The starting design is a helical minibinder that lays its first two helices against an Hpt domain-containing protein from Aurantibacter. Everything described here, structures and outcomes alike, comes from computational prediction and may not reflect real binding.

Target sequence: MASFYSLDKVNDIADNDSDFIKVLVQTFLEEIPEDLEQLSSAVESNNKEAAYQVAHKMKPTIELFGLNYFDELLTIQNWGNKTNTVAQVNSELSKVQQSVTNASTELRKDFNL

Starting binder sequence: MSRREREKREREARRVVFSLLQEMEEAFYDAAGGNPSPEDEAAAQEFLKPAAKVLKPLLAAQIANAELLQYYKDNLPEIERKIRRAIMQ

On the binder's first helix, F18 rests against target L24, T27 and T61, while R14 and R15 form salt bridges with target E30 and E31. Farther along, binder Q22 and E26 hydrogen-bond to target T61 and H56. On the second helix, binder L48 and A52 meet target I13, and binder K49 and K56 pair with target D12 and D17. This design is the first lead, and each candidate adds mutations to the current lead.

## Candidate 1

Should L48T/A52E/L59F be avoided? Yes, predicted binding drops. Binder L48 and A52 lie against target I13, and binder L59 against target V23. The mutant has no reliable placement. Polar side chains may suit I13 poorly, but the bulkier phenylalanine could also be responsible.

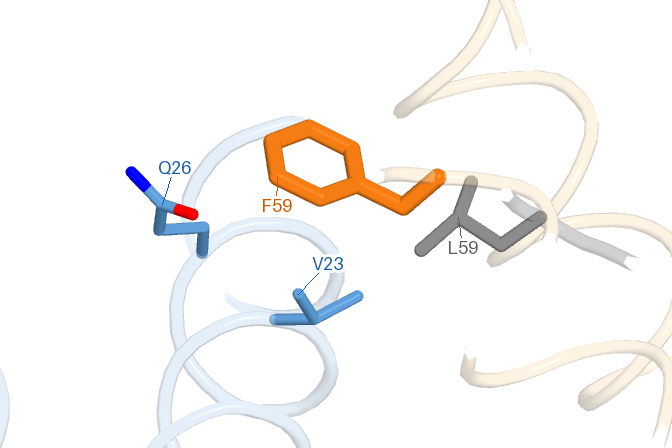
L59F near target V23 and Q26, with the variant laid onto the earlier pose, the old side chain gray, the new one orange and target residues blue. Each close-up shows one of several predicted models, with close polar atoms joined by dashes; the discussion ignores those that don't recur across predictions.

## Candidate 2

What is the verdict on R14Q/F18W/E25D? Detrimental, by prediction. In the lead, binder R14 pairs with target E30, F18 contacts target L24, T27 and T61, and E25 touches target P60. Glutamine cannot keep the salt bridge, though with the mutant's position uncertain, no single mutation can be blamed.

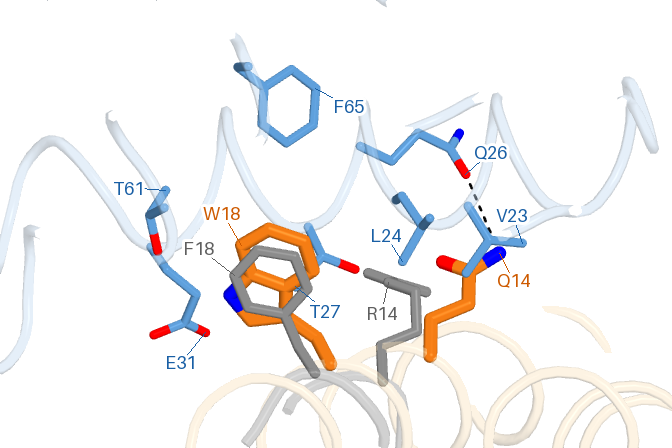
F18W and R14Q, with target V23, L24, Q26, T27, E31, T61 and F65.

## Candidate 3

True or false: V17I would cost the binder some predicted binding. True, some is lost. Binder V17 sits against target F20, and with isoleucine no dependable pose emerges. Both side chains are hydrophobic and branched, so there may be little room for the extra carbon.

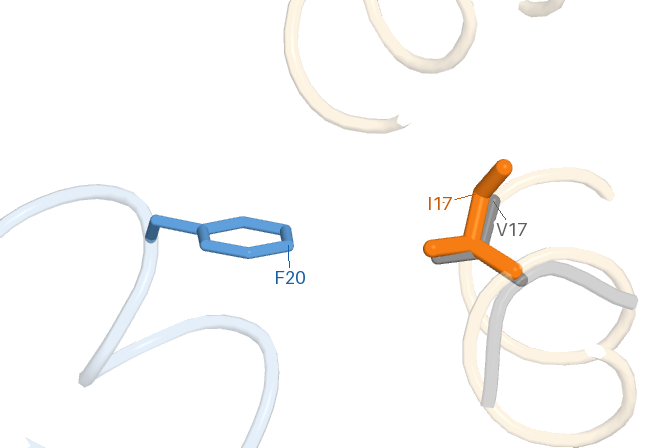
V17I beside target F20.

## Candidate 4

Does E41D/L48Y/A52Q damage the interface? Yes, modelled binding suffers. Aspartate keeps the negative charge that binder E41 holds near target E63. The other mutations put larger, more polar groups where binder L48 and A52 meet target I13. Crowding is plausible, but the complex is too uncertain to show it.

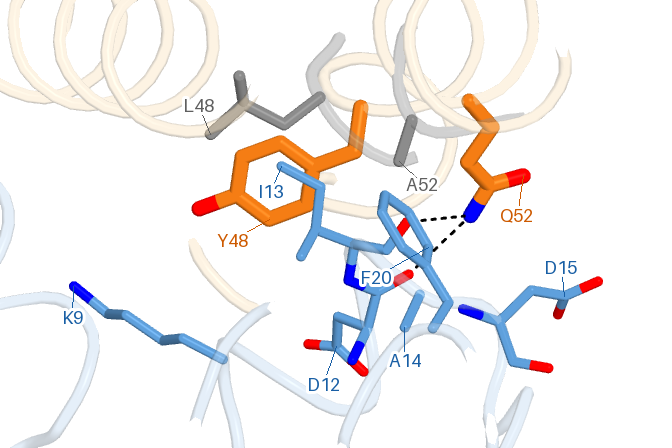
A52Q and L48Y, with target K9, D12, I13, A14, D15 and F20.

## Candidate 5

Is K53R/L55A/L59F a gain-of-affinity combination? No, it reduces predicted affinity. Binder K53 and L55 only graze target D15 and F20, respectively, while binder L59 contacts target V23. The mutant cannot be placed with confidence. L59F appears in a weaker candidate again, but again with other mutations.

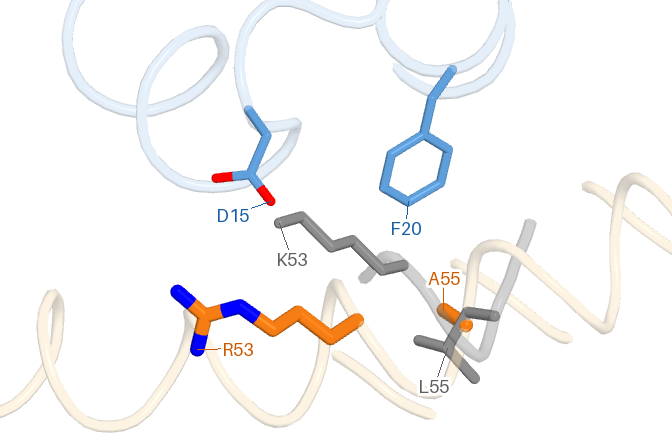
K53R and L55A near target D15 and F20.

## Candidate 6

What does L55M do to affinity for the target? It is predicted to reduce it. Binder L55 just brushes target F20, and the methionine version has no trustworthy pose. So light a contact does not explain the loss, although leucine might help support the binder's own fold.

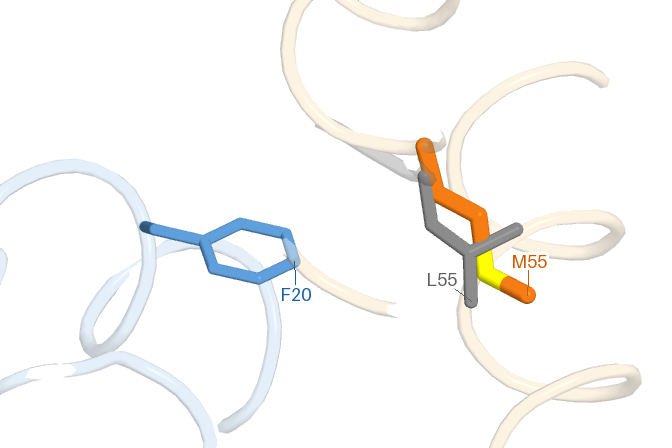
L55M beside target F20.

## Candidate 7

Is E26D/K56Q/L59K one to avoid? Yes, computed binding falls, and how the mutant sits is unclear. Aspartate shortens the binder side chain that hydrogen-bonds to target H56. Glutamine removes the charge that pairs binder K56 with target D17, and L59K puts a charge beside hydrophobic target V23. Any of these could matter.

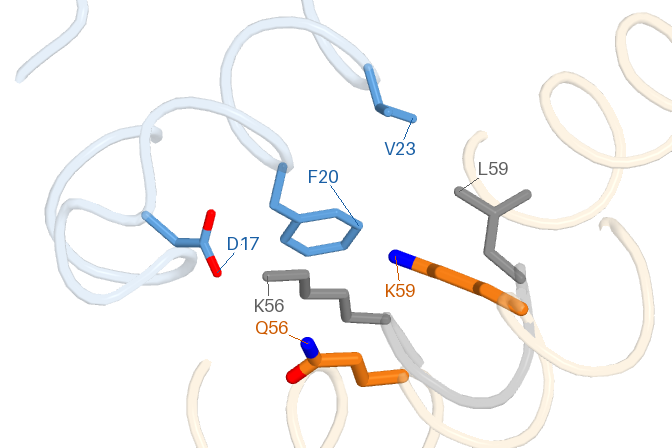
K56Q and L59K near target D17, F20 and V23, with the variant laid onto the earlier pose.

## Candidate 8

And the verdict on F18L/K49R/L55I? Detrimental in the model, with no convincing pose. Leucine offers less surface than binder F18 to target L24, T27 and T61. Arginine keeps the charge that binder K49 presents to target D12, and isoleucine alters the marginal contact with target F20. Losing the ring is a plausible but unisolated cause.

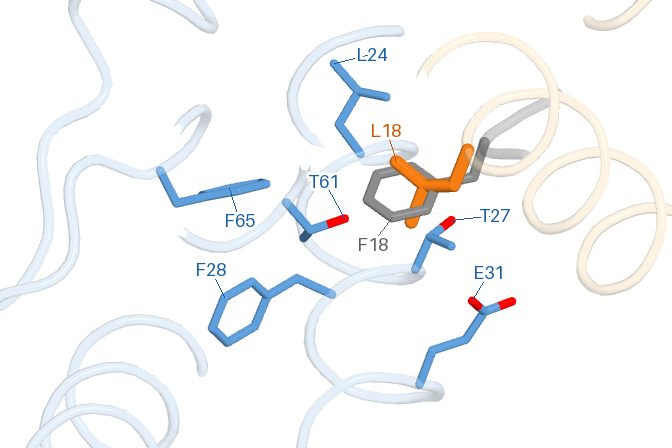
F18L among target L24, T27, F28, E31, T61 and F65.

## Candidate 9

True or false: E26Q would weaken predicted binding. False, it brings a large gain. Like the glutamate, binder Q26 hydrogen-bonds to target H56 and lies against H56 and P60. Elsewhere, binder F18 now reaches target F28, while binder A52 eases away from target I13.

A neutral amide keeps the reach and hydrogen bonding without a charge, which may suit this largely acidic target. The contacts alone do not account for so large a gain. E26Q is carried forward as the current lead.

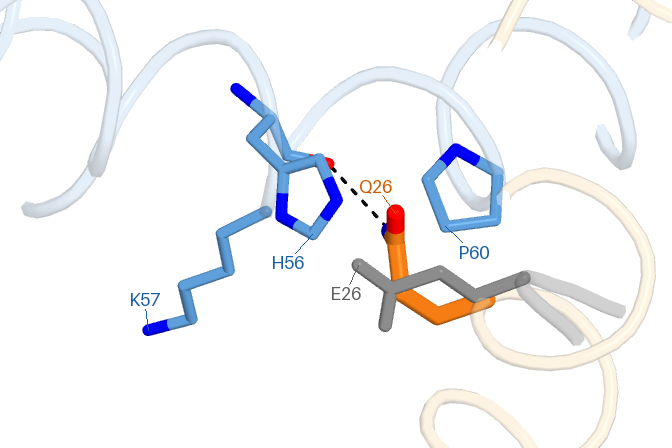
E26Q with target H56, K57 and P60.

## Candidate 10

Does R15D/Y29F/A52L harm the interface? Yes, predicted binding suffers badly, and the pose becomes unreliable. Binder R15 forms a salt bridge with target E31, which aspartate would repel. Phenylalanine lacks the hydroxyl with which binder Y29 hydrogen-bonds to target E63. A52L enlarges a side chain that skims target I13 and F20. The charge reversal is a natural suspect, though untested alone.

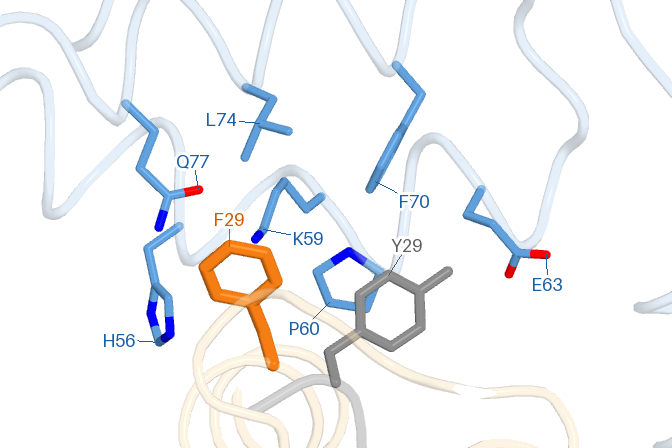
Y29F near target H56, K59, P60, E63, F70, L74 and Q77, with the variant laid onto the earlier pose.

## Candidate 11

Is E25L a gain-of-affinity mutation? No, modelled affinity declines. Leucine keeps binder E25's contact with target P60 and removes a negative charge near target E63, while binder L59 gains contact with target F20. These changes look favorable, so they leave the decline unexplained.

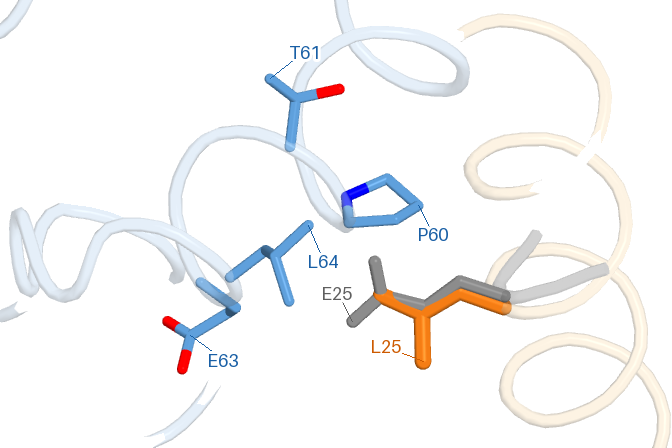
E25L with target P60, T61, E63 and L64.

## Candidate 12

What does K49L do to affinity? It lowers predicted affinity sharply. Binder K49 lies against target D12 and forms a salt bridge with it, whereas the leucine mutant has no well-defined placement. This acidic stretch of the target probably needs a positive partner.

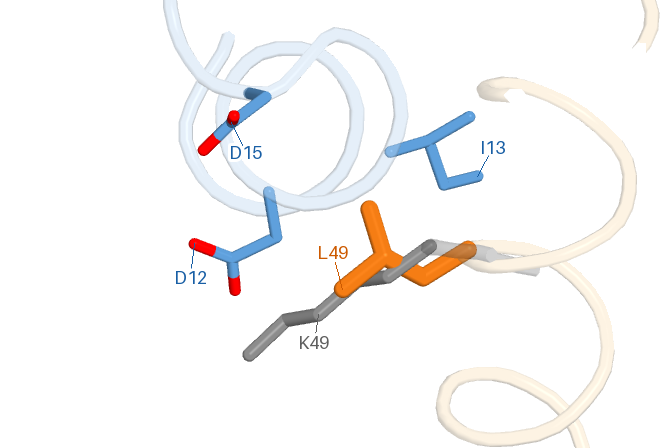
K49L beside target D12, I13 and D15.

## Candidate 13

Should F18W/E25A/M88L be avoided? No, it boosts predicted binding. Binder W18 keeps the phenylalanine's contacts with target T27, F28, T61 and F65, trading L24 for E31. Binder A25 scarcely reaches target P60 and carries no charge near E63. Binder position 88, on the third helix, has no lasting target contact before or after.

Elsewhere, binder R15 gains a salt bridge with target E34, binder K49 shifts toward target D15, and binder V17 loses contact with target F20. The broader ring may fill its site better, but its contribution is not isolated. All three mutations join the current lead.

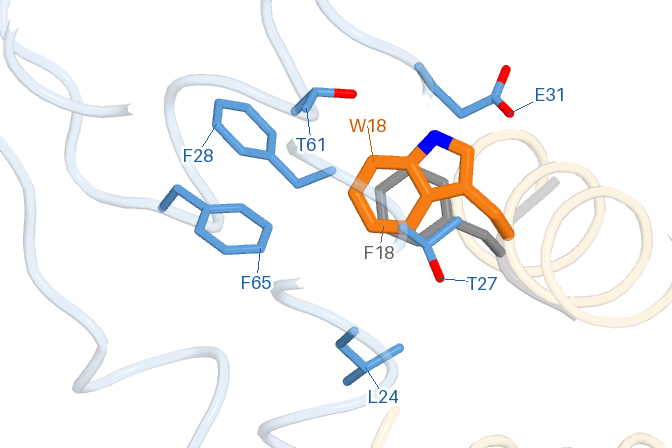
F18W among target L24, T27, F28, E31, T61 and F65.

## Candidate 14

What is the verdict on E78V? Strongly detrimental, by prediction. Neither side chain makes steady target contact from the binder's third helix, yet the interface shifts. Binder L21 leaves target I13, binder Q45 loses a hydrogen bond to the backbone of target K9, and binder K49 moves from target D15 toward D12. Binder A52 and L59 gain contact with target F20. Valine favors helices less than glutamate does, so an indirect effect through the fold is possible.

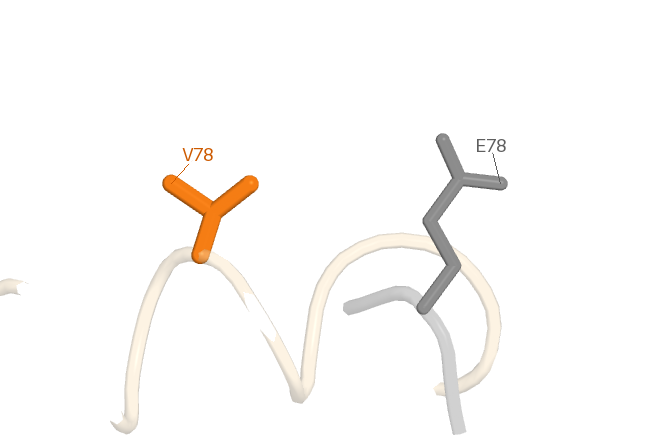
E78V, with the old binder laid onto the new pose and no target residue close enough to draw.

## Candidate 15

True or false: A25L/K49R/A52L would cost some predicted binding. False, it gains binding. Where alanine only grazed target I13 and F20, binder L52 nestles against I13, A14 and F20. Binder R49 keeps the lysine's contact with target I13 and moves its salt bridge from target D15 to D12. Binder L25 lightly touches target P60 and L64. Meanwhile, binder L21 loses contact with target I13, and binder Q45 with target K9.

Fuller hydrophobic packing at position 52 may help, but each new residue has also appeared in a weaker candidate, so context seems to matter. All three enter the current lead.

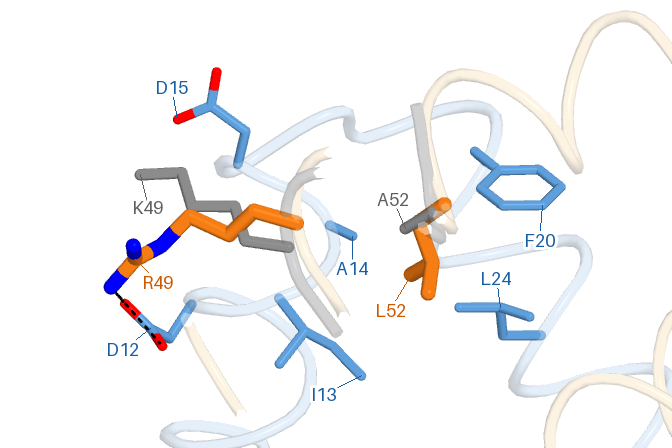
K49R and A52L, with target D12, I13, A14, D15, F20 and L24.

## Candidate 16

Does L48F/K56R/L59K damage the interface? Yes, computed binding falls steeply, and no credible pose remains. Phenylalanine adds bulk where binder L48 meets target I13. Arginine keeps the charge but changes the shape of binder K56, which contacts target D17 and F20. L59K brings a charge near hydrophobic target F20 and V23. Their effects cannot be separated.

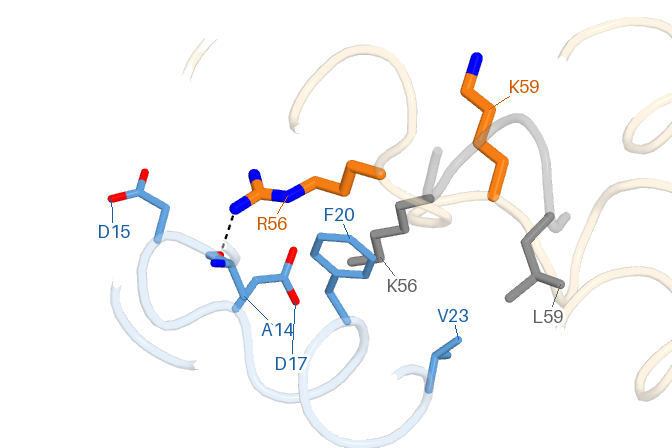
K56R and L59K near target A14, D15, D17, F20 and V23.

## What the target wants

The best design is candidate 15, which carries F18W/E25L/E26Q/K49R/A52L/M88L. It has a confidently modelled interface and is predicted to bind far better than the start.

Final binder sequence: MSRREREKREREARRVVWSLLQEMLQAFYDAAGGNPSPEDEAAAQEFLRPALKVLKPLLAAQIANAELLQYYKDNLPEIERKIRRAILQ

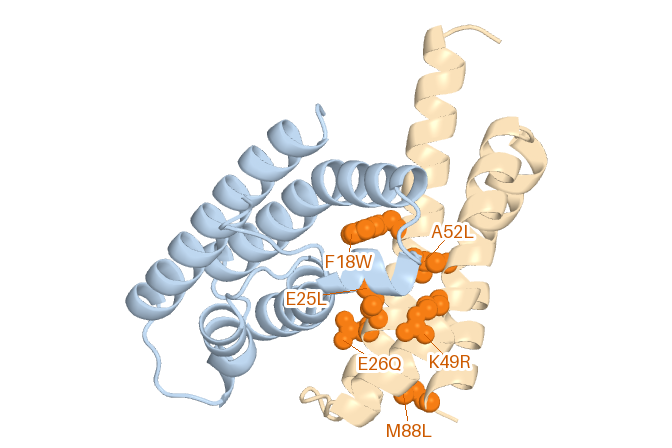
The whole final complex, with the target pale blue, the binder pale orange and side chains that differ from the start as orange spheres.

On the binder's first helix, the predictions favor neutral glutamine at 26, hydrogen-bonded to target H56, which is the only gain traced to a single mutation. They also favor a large aromatic at 18, against target T27, F28, T61 and F65. Binder R11, R14 and R15 complement target E30, E31 and E34, while binder Q22, Y29 and D30 hydrogen-bond to target T61, K59 and H56, respectively.

On the second helix, the favored arrangement has leucines at 48 and 52 covering the hydrophobic patch around target I13, A14 and F20. Positive side chains at binder 49, 53 and 56 pair with target D12, D15 and D17.

The predictions argue most clearly against replacing the charge at binder 49 with leucine, and against E78V, despite its distance from the target. V17I, L55M and E25L also lower predicted binding when tried alone, though the final design accommodates L25. Removing the arginines at binder 14 or 15, or replacing L48 or L59, looks unpromising, but that evidence comes only from combined mutations.